# A nanobody against a Cytophagales peroxiredoxin family protein

## The starting interface

Our starting design is a 112-residue nanobody, modelled against a peroxiredoxin family protein from Cytophagales. Every structure and outcome here is a computed prediction, untested by experiment.

The target sequence: MLADKRKITIHRRGQANVDGQTIQLSELKGKYTLIEFWASWCGPCRAFNPELVELYNDQGFEILGVSLDSNKEKWEKAIEKDGLTWPNVSDLKGDNNEAAMIYGVRDIPDNFLIDENGIIIDRFIRGEKLQMRLKQLFNEKDGL

The starting binder: EVQLVESGGGLVQAGGSLRLSCVASGITLSTNITAWYRQPPGNERDWVATIYRDRTYIADSVKGRFTVSRDNAKNTLYLQMNSLEPEDTATYYCWDVNDNIWGQGTLVTVSS

The predicted pose of the binder on its target:
């Protein structure tokens, strides 16, 4: 696996959730976190969300959703409709989302899997590959 | 080798129709999220349509005019484009989202 070993620091002041509360990535304390870049208008993102919800409920990993929405109401409705219970943030700048620009996210969905130190250990990982990767990582952690 | 190959693009008059095809080899489309995107000249890629299992998703800008479908026996994704407008002029790409595989694109030009 040729994973990007950079440390993610999203970024300076974080981005706000739908309630206006700023969440910085550095505040998440899980063993593994998936940073999921998505938007309410992104069909493939929406198609993927139910499977991601199922995996989230079955596995002990964290998710931080970063939305490229520019319309707060559409973003909120999509979170509710798709059952996204994990922290979800946006700066509501659409394609100019600062986190997306800093980490080179052009097309969504896109994501980064990071470890407890914020180190990127996978990029663009989803579906069965994500499920298998998480099982592997939790087994390695337990055996060490 | 994993490939997605689009075809069916060309020049068409406004109001006309085209059907694009995306033939997959090395992967199975029926189990993946697969999508059509388009890139208008000088612009960024825009999402057009997605199919996953029995569900389809269509962008608001083309809803009612475009439909997406898949033929599992031929491992082929289709985009039916009706009532074409000059604003639909773009290179159309298929994308296997699960494996992050893009096709090379097929150009659609809609003249007024």
């Amino acid at each position: 696996m040729l994973a990007d070993k950079r440390k993610i620091t999203i970024h300076r002041r974080g981005q706000a959730n739908v309630d206006g509360q700023t969440i910085q990535l550095s505040e998440l304390k899980g063993k593994y976190t998936l940073i999921e870049f998505w938007a309410s208008w992104c069909g493939p993102c929406r198609a993927f969300n139910p499977e991601l919800v199922e995996l989230y409920n079955d596995q002990g990993f964290e998710i931080l959703g970063v939305s490229l929405d520019s319309n707060k109401e559409k973003w909120e409705k999509a979170i509710e409709k798709d059952g996204l219970t994990w922290p979800n943030v946006s700066d509501l700048k659409g394609d100019n989302n600062e986190a997306a620009m800093i980490y080179g996210v052009r097309d969504i969905p896109d994501n980064f899997l990071i470890d407890e130190n914020g180190i990127i250990i996978d990029r663009f990982i989803r579906g069965e590959k994500l499920q298998m990767r998480l099982k592997q990582l939790f087994n390695e952690k337990d055996g060490l | 080798e994993v490939q997605l190959v689009e075809s069916g693009g060309g020049l068409v008059q406004a109001g006309g129709s085209l059907r694009l095809s995306c033939v997959a080899s090395g992967i199975t489309l029926s189990t993946n999220i697969t999508a059509w995107y388009r890139q208008p000249p000088g612009n960024e890629r825009d999402w057009v349509a997605t199919i996953y299992r029995d569900r389809t998703y269509i962008a608001d800008s083309v809803k009612g005019r475009f439909t997406v479908s898949r033929d599992n026996a031929k491992n082929t994704l289709y985009l039916q484009m009706n009532s074409l407008e000059p604003e639909d002029t773009a290179t159309y790409y298929c994308w296997d989202v699960n494996d992050n595989i893009w096709g090379q694109g097929t150009l659609v030009t809609v003249s007024s």

Residues are numbered sequentially along each chain, without an antibody numbering scheme.

The binder's Ile33, Tyr37, Trp47, Thr50 and Val97 gather around the target's Pro44, on a helical patch that includes Gly43, Ala47 and Phe48. In CDR2, Tyr52 and Tyr57 lie against the target's Ala47, and Tyr52 hydrogen-bonds to the target's Glu51. In CDR3, Trp95 covers the target's Ile108, Pro109 and Phe124. Salt bridges join the binder's Arg45 to the target's Asp107, and its Asp99 to the target's Lys129.

Each design edits the parent sequence, meaning the best one so far, and is compared with it.

## The edges of CDR3 and CDR2

Asn100→Met likely disfavors complex formation, and strongly. In the parent, this CDR3 asparagine rests against the target's Phe124. Methionine might seem a natural partner for an aromatic ring, yet the model cannot place the variant reliably. Perhaps the site needs a short, polar side chain. We keep Asn100.

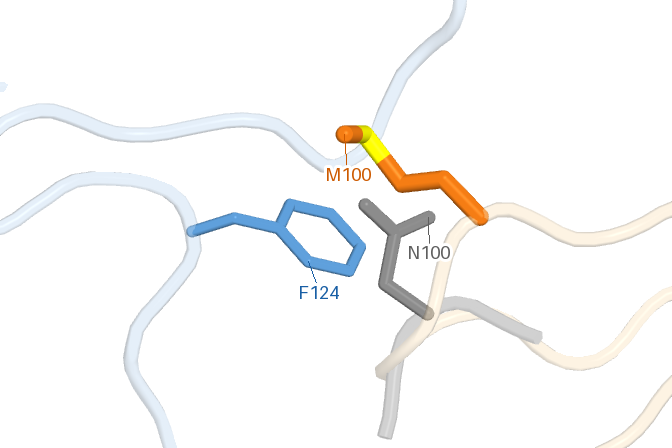
Asn100→Met beside the target's Phe124, with the old side chain in gray, the new one in orange and target residues in blue. Only one of the repeated predictions is pictured each time, with dashes for its possible hydrogen bonds; the discussion ignores those that don't recur across predictions.

The Tyr52→Arg/Tyr57→Asn variant's engagement with the target likely remains about steady. The pose, however, changes. Both CDR2 tyrosines lay on the target's Ala47. Now Arg52 forms a salt bridge with the target's Asp110 and a hydrogen bond to its Gly104 backbone, though close to the like charge of its Arg123. Asn57 meets the target's Met101. This different arrangement offers no advantage, so the parent stands.

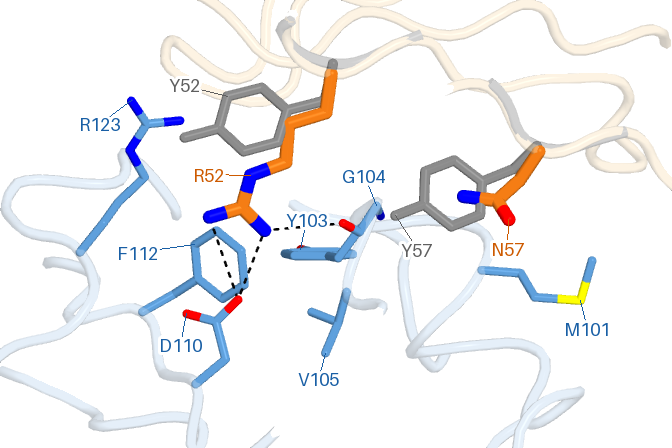
Tyr52→Arg/Tyr57→Asn, with the old binder laid onto the new pose, near target residues including Met101, Gly104, Asp110 and Arg123.

Arg53→Lys/Asn98→Thr may render the binder more potent at binding than the parent sequence. In CDR2, Arg53 had no stable contact, whereas lysine grazes the target's acidic Glu51. In CDR3, Asn98 brushed the target's Phe48, Phe124 and Arg126, while threonine brushes only Phe48. The binder's Trp95 also gains contact with the target's Asp107. The loops may be settling more comfortably, but we cannot credit either edit alone. Both are carried forward.

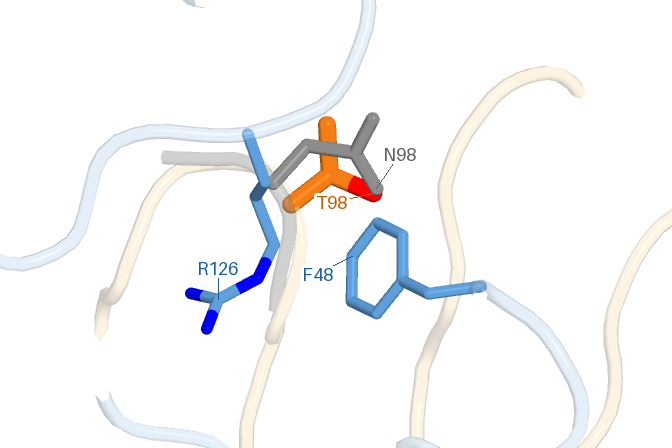
Asn98→Thr with the target's Phe48 and Arg126.

## Around the target's Pro44

Given Thr50→Ile, the variant is expected to fall far short of the parent sequence in binding. Thr50, in CDR2, sits against the target's Gly43 and Pro44, and with isoleucine no dependable pose emerges. Glycine lets a partner come very close to the backbone, so the longer branch may simply not fit. Threonine stays.

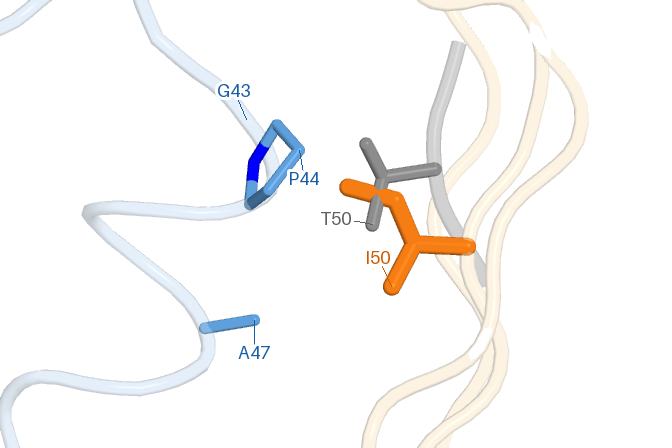
Thr50→Ile with the target's Gly43, Pro44 and Ala47.

Upon Tyr57→Asn/Val97→Met, the complex is predicted to form much less readily. In this parent, Tyr57 lies along the target's Gly43, Arg46 and Ala47, while Val97 in CDR3 nestles among its Pro44, Phe48 and Pro109. The variant has no trustworthy placement. A long, flexible methionine may suit that hollow poorly, but the tyrosine's ring is lost at the same time. Neither edit is kept.

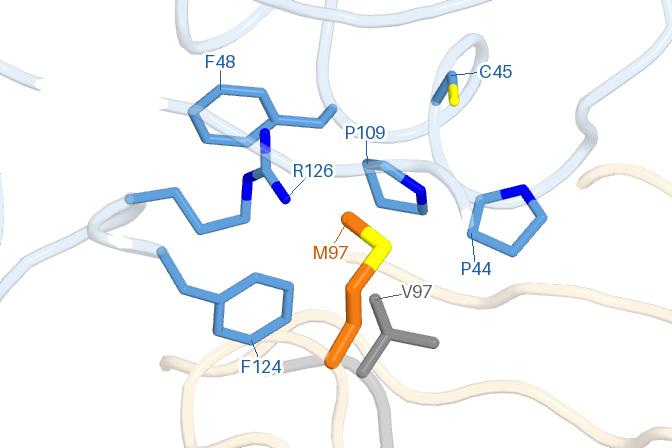
Val97→Met among target residues including Pro44, Phe48, Pro109 and Phe124.

Now take the binder carrying Ile33→Lys/Asp99→Glu, which is predicted to underperform the parent sequence by a wide margin. Ile33, in CDR1, covers the target's Pro44, Ala47 and Phe48, and Asp99 in CDR3 now only skims its Lys129. The model finds no convincing complex for the variant. Putting a charge on a nonpolar patch is the likelier cause, though the pair is not separated. The parent is unchanged.

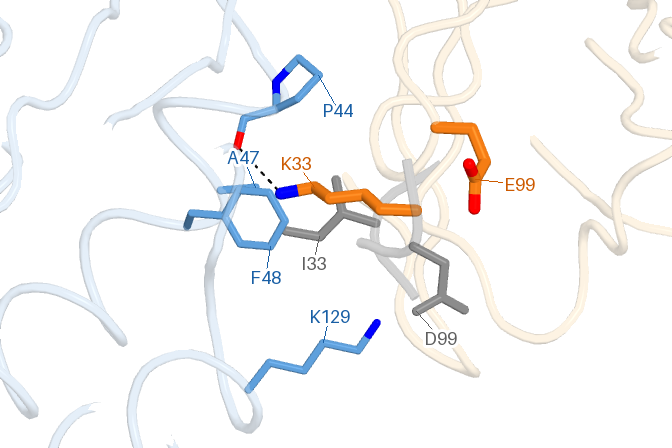
Ile33→Lys/Asp99→Glu with the target's Pro44, Ala47, Phe48 and Lys129.

Lys53→Ser/Val97→Pro likely works heavily against complex formation. The parent's light touch on the target's Glu51 and its valine against Pro44, Phe48 and Pro109 give way to an uncertain pose. Serine removes a positive charge, while proline constrains the backbone and removes an amide hydrogen, which could reshape CDR3. Either may matter, and both are dropped.

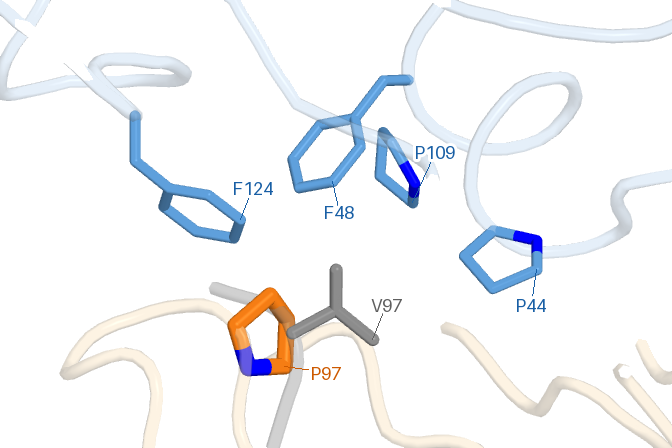
Val97→Pro, with the variant laid onto the earlier pose, near the target's Pro44, Phe48, Pro109 and Phe124.

With Leu29→Ile/Ile33→Leu/Asp99→Asn, engagement with the target likely intensifies. The contacts do little to explain it. Position 29 in CDR1 stays off the target, Leu33 covers the same Pro44, Ala47 and Phe48 as isoleucine, and Asn99 skims the target's Lys129 as aspartate did. The binder's Thr50 even loses the target's Gly43. Evidently a negative charge at 99 is dispensable here. All three edits enter the parent sequence.

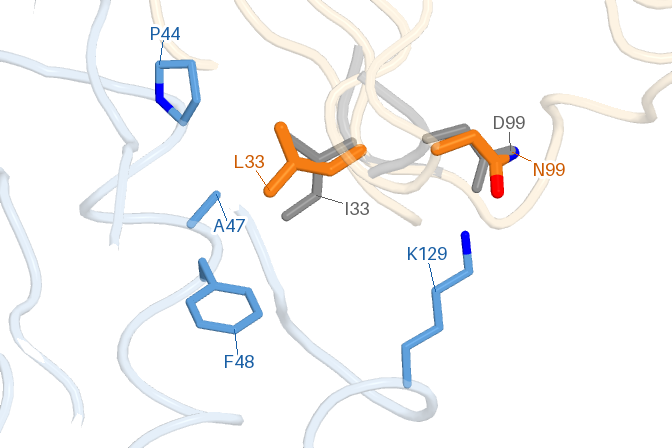
Ile33→Leu/Asp99→Asn with the target's Pro44, Ala47, Phe48 and Lys129.

## CDR2 and the neighboring CDR1

Thr56→Ile may leave the binder about as potent at binding as the parent sequence. Neither side chain at this CDR2 position makes lasting contact with the target, so the added hydrophobic surface presumably has nothing to rest against. We retain threonine.

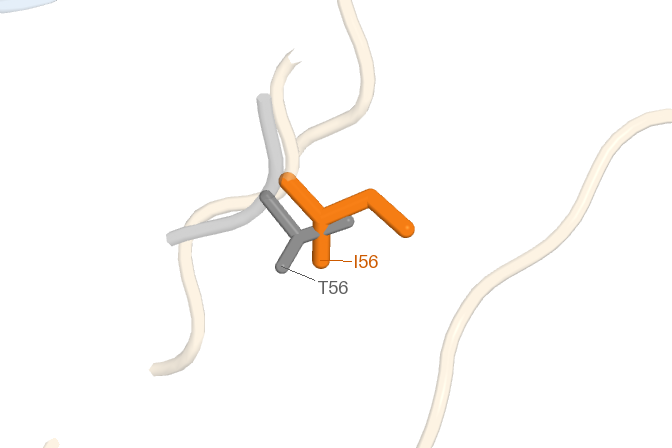
Thr56→Ile, with no target residue close enough to draw.

Given Tyr52→His, the variant is expected to fall short of the parent sequence in binding. Tyrosine lies against the target's Ala47 and Glu51 and hydrogen-bonds to the glutamate. Histidine only grazes them, and the hydrogen bond is gone. It is aromatic and polar too, but apparently lacks the reach. Tyr52 stays.

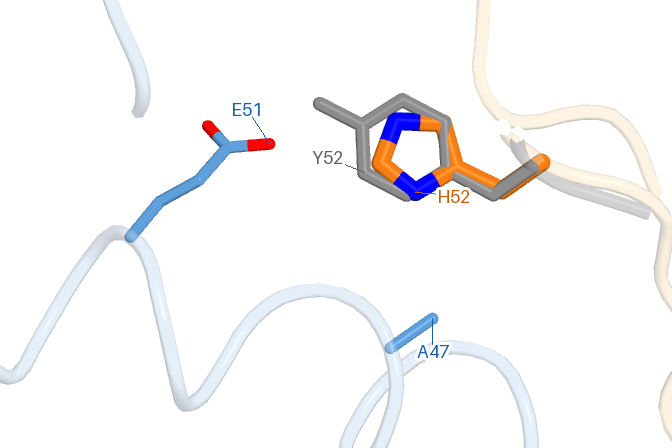
Tyr52→His with the target's Ala47 and Glu51.

Upon Thr31→Asn/Thr34→Met/Thr56→Ile, the complex is predicted to form about as readily. None of these positions, two in CDR1 and one in CDR2, holds a steady contact before or after. The binder's Thr50 regains the target's Gly43, with no evident benefit. We continue with the same parent.

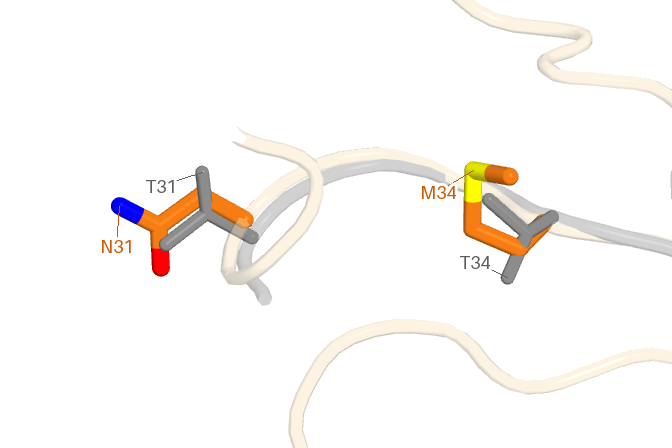
Thr31→Asn/Thr34→Met, with no target residue close enough to draw.

Next is the binder carrying Tyr52→Trp/Asn100→Gln, which likely binds far more weakly than the parent sequence. Tyr52 engaged the target's Ala47 and Glu51, and Asn100 its Phe124, but the variant cannot be positioned with any assurance. Tryptophan adds bulk and lacks the hydroxyl, while glutamine lengthens position 100, as methionine did. Either could be responsible, and neither is kept.

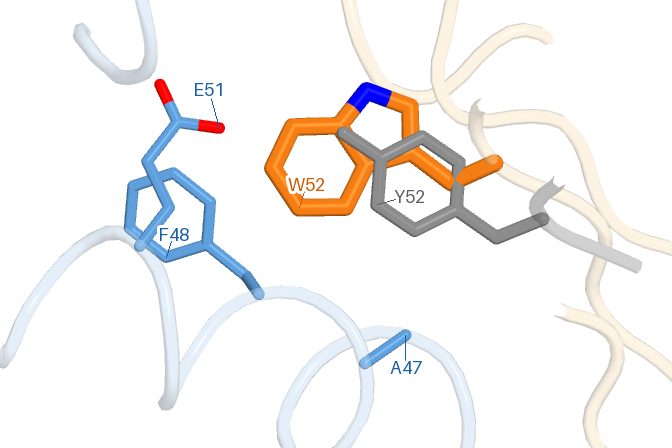
Tyr52→Trp with the target's Ala47, Phe48 and Glu51.

Tyr52→Ile likely disfavors complex formation severely. With neither a ring to lay on the target's Ala47 nor a hydroxyl for its Glu51, the binder has no reliable pose. This single edit suggests that hydrophobicity alone is not enough at 52, so we keep tyrosine.

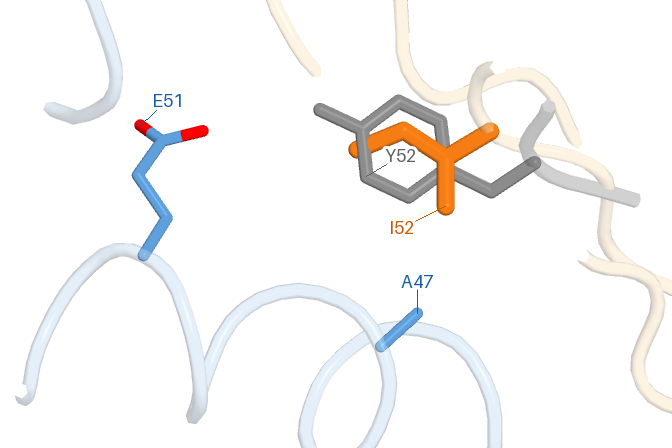
Tyr52→Ile with the target's Ala47 and Glu51.

The Thr31→Asn/Tyr57→Glu variant's engagement with the target likely grows stronger. Position 31 remains off the target, and position 57 gives up its contact with the target's Ala47 without forming a stable new one. Glutamate might feel an attraction to the target's nearby Arg46, but no salt bridge appears, so the gain is unexplained. The ring at 57 is evidently not essential. Both edits are carried forward.

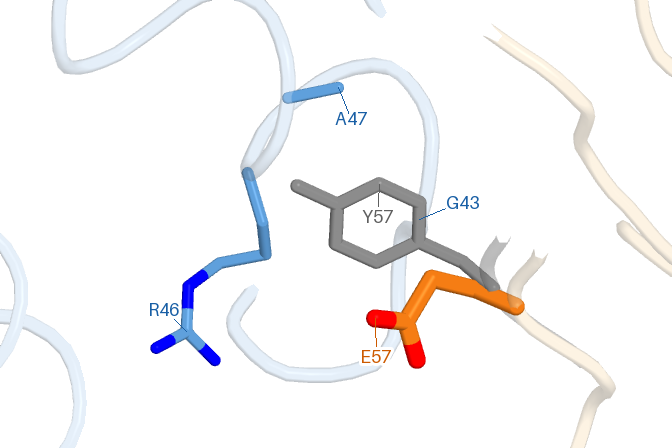
Tyr57→Glu near the target's Gly43, Arg46 and Ala47.

## The target's Phe48, Gly43 and Pro109

Leu33→Ile/Thr98→Ser/Asn100→Gly may render the binder much less potent at binding than the parent sequence. Leu33 covered the target's Pro44, Ala47 and Phe48, Thr98 brushed Phe48, and Asn100 met Phe124. The variant's placement is unresolved. Isoleucine served at 33 earlier, so suspicion falls on CDR3, where smaller side chains could loosen the loop. The parent stands.

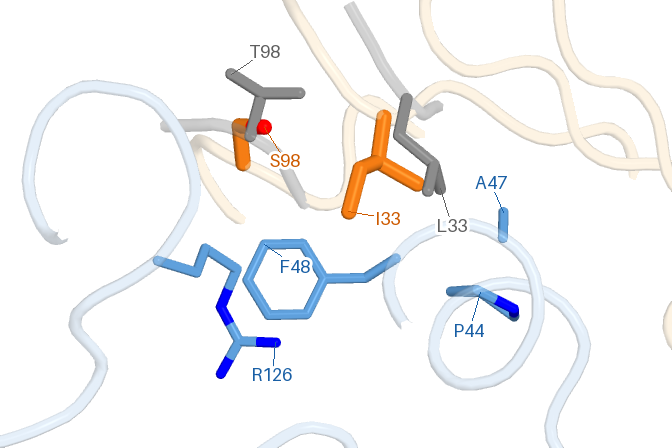
Leu33→Ile/Thr98→Ser with the target's Pro44, Ala47, Phe48 and Arg126.

Given Thr98→Leu, the variant is expected to lag far behind the parent sequence in binding. Yet leucine makes fuller contact with the target's Phe48, which threonine only brushed. The contacts do not account for the loss, though a bulky nonpolar group may sit badly at this edge. More contact need not mean a better design, and Thr98 stays.

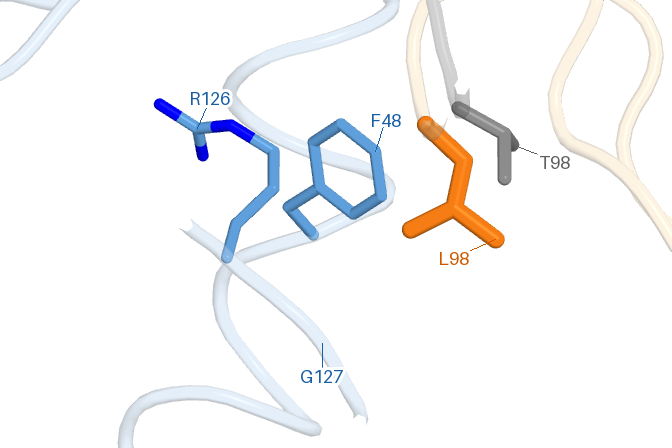
Thr98→Leu with the target's Phe48, Arg126 and Gly127.

Upon Thr50→Val, the complex is predicted to form more readily. In this parent, threonine meets only the target's Pro44, while valine reaches both Gly43 and Pro44. The binder's Trp47 also gains a hydrogen bond to the backbone of the target's Trp41. Valine keeps threonine's shape but replaces the hydroxyl with a methyl. Recalling isoleucine, we can infer a nonpolar site with a tight size limit. Val50 joins the parent sequence.

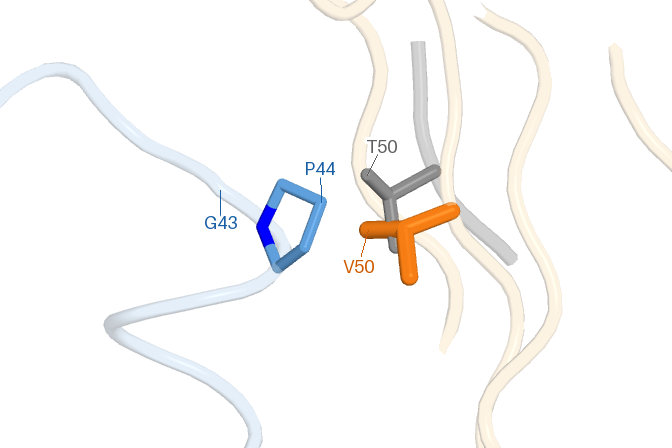
Thr50→Val with the target's Gly43 and Pro44.

Consider the binder carrying Val97→Leu, which is predicted to roughly match the parent sequence in binding. Leucine meets the target's Phe48 and Pro109 just as valine does, while the binder's Tyr52 loses contact with the target's Ala47. The hollow seems to accept a slightly larger branched side chain without rewarding it. We keep valine.

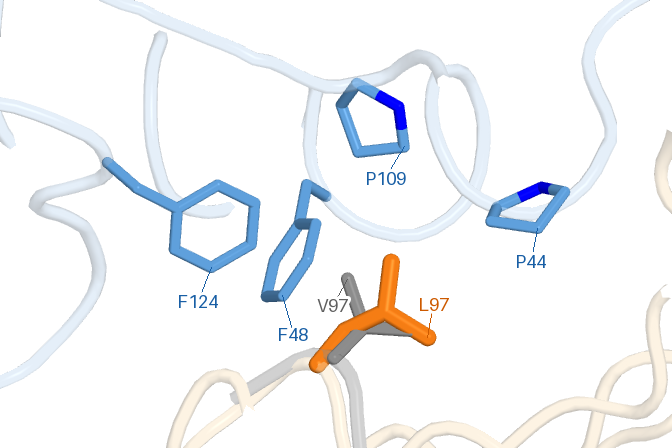
Val97→Leu with the target's Pro44, Phe48, Pro109 and Phe124.

## What this target wants

The best design carries Leu29→Ile/Thr31→Asn/Ile33→Leu/Thr50→Val/Arg53→Lys/Tyr57→Glu/Asn98→Thr/Asp99→Asn. It is predicted to bind far better than the start, with a confidently modelled interface.

Its sequence: EVQLVESGGGLVQAGGSLRLSCVASGITISNNLTAWYRQPPGNERDWVAVIYKDRTEIADSVKGRFTVSRDNAKNTLYLQMNSLEPEDTATYYCWDVTNNIWGQGTLVTVSS

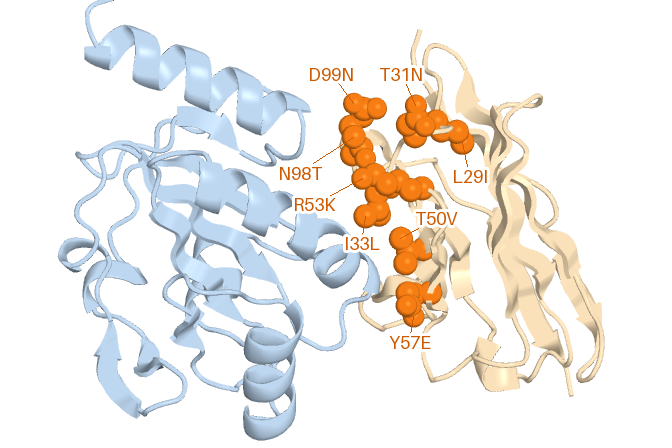
The whole final complex, with the target in pale blue, the binder in pale orange and side chains that differ from the start as orange spheres.

The predictions favor compact, nonpolar side chains on the target's helical patch: leucine at binder position 33 over Pro44, Ala47 and Phe48, valine at 50 against Gly43 and Pro44, and valine or leucine at 97 between Phe48 and Pro109. In this pose they favor tyrosine at 52, which reaches the target's Glu51, and small polar residues in CDR3, with Thr98 beside the target's Phe48 and Asn100 against its Phe124.

The remaining contacts come from binder residues that were never edited, so their importance is inferred from the structure. Trp47 covers the target's Trp41 through Pro44, and Tyr37 meets its Pro44 and hydrogen-bonds to its Ile108 backbone. Trp95 spans the target's Asp107, Ile108, Pro109 and Phe124, while Arg45 and Trp102 also engage Asp107.

The predictions argue against isoleucine at 50, histidine or isoleucine at 52, leucine at 98 and methionine at 100. Lysine at 33 and methionine or proline at 97 are also suspect, though each is seen only alongside another edit. Positions 31, 34 and 56 appear tolerant, and the modelled interface needs neither a ring at 57 nor an acid at 99.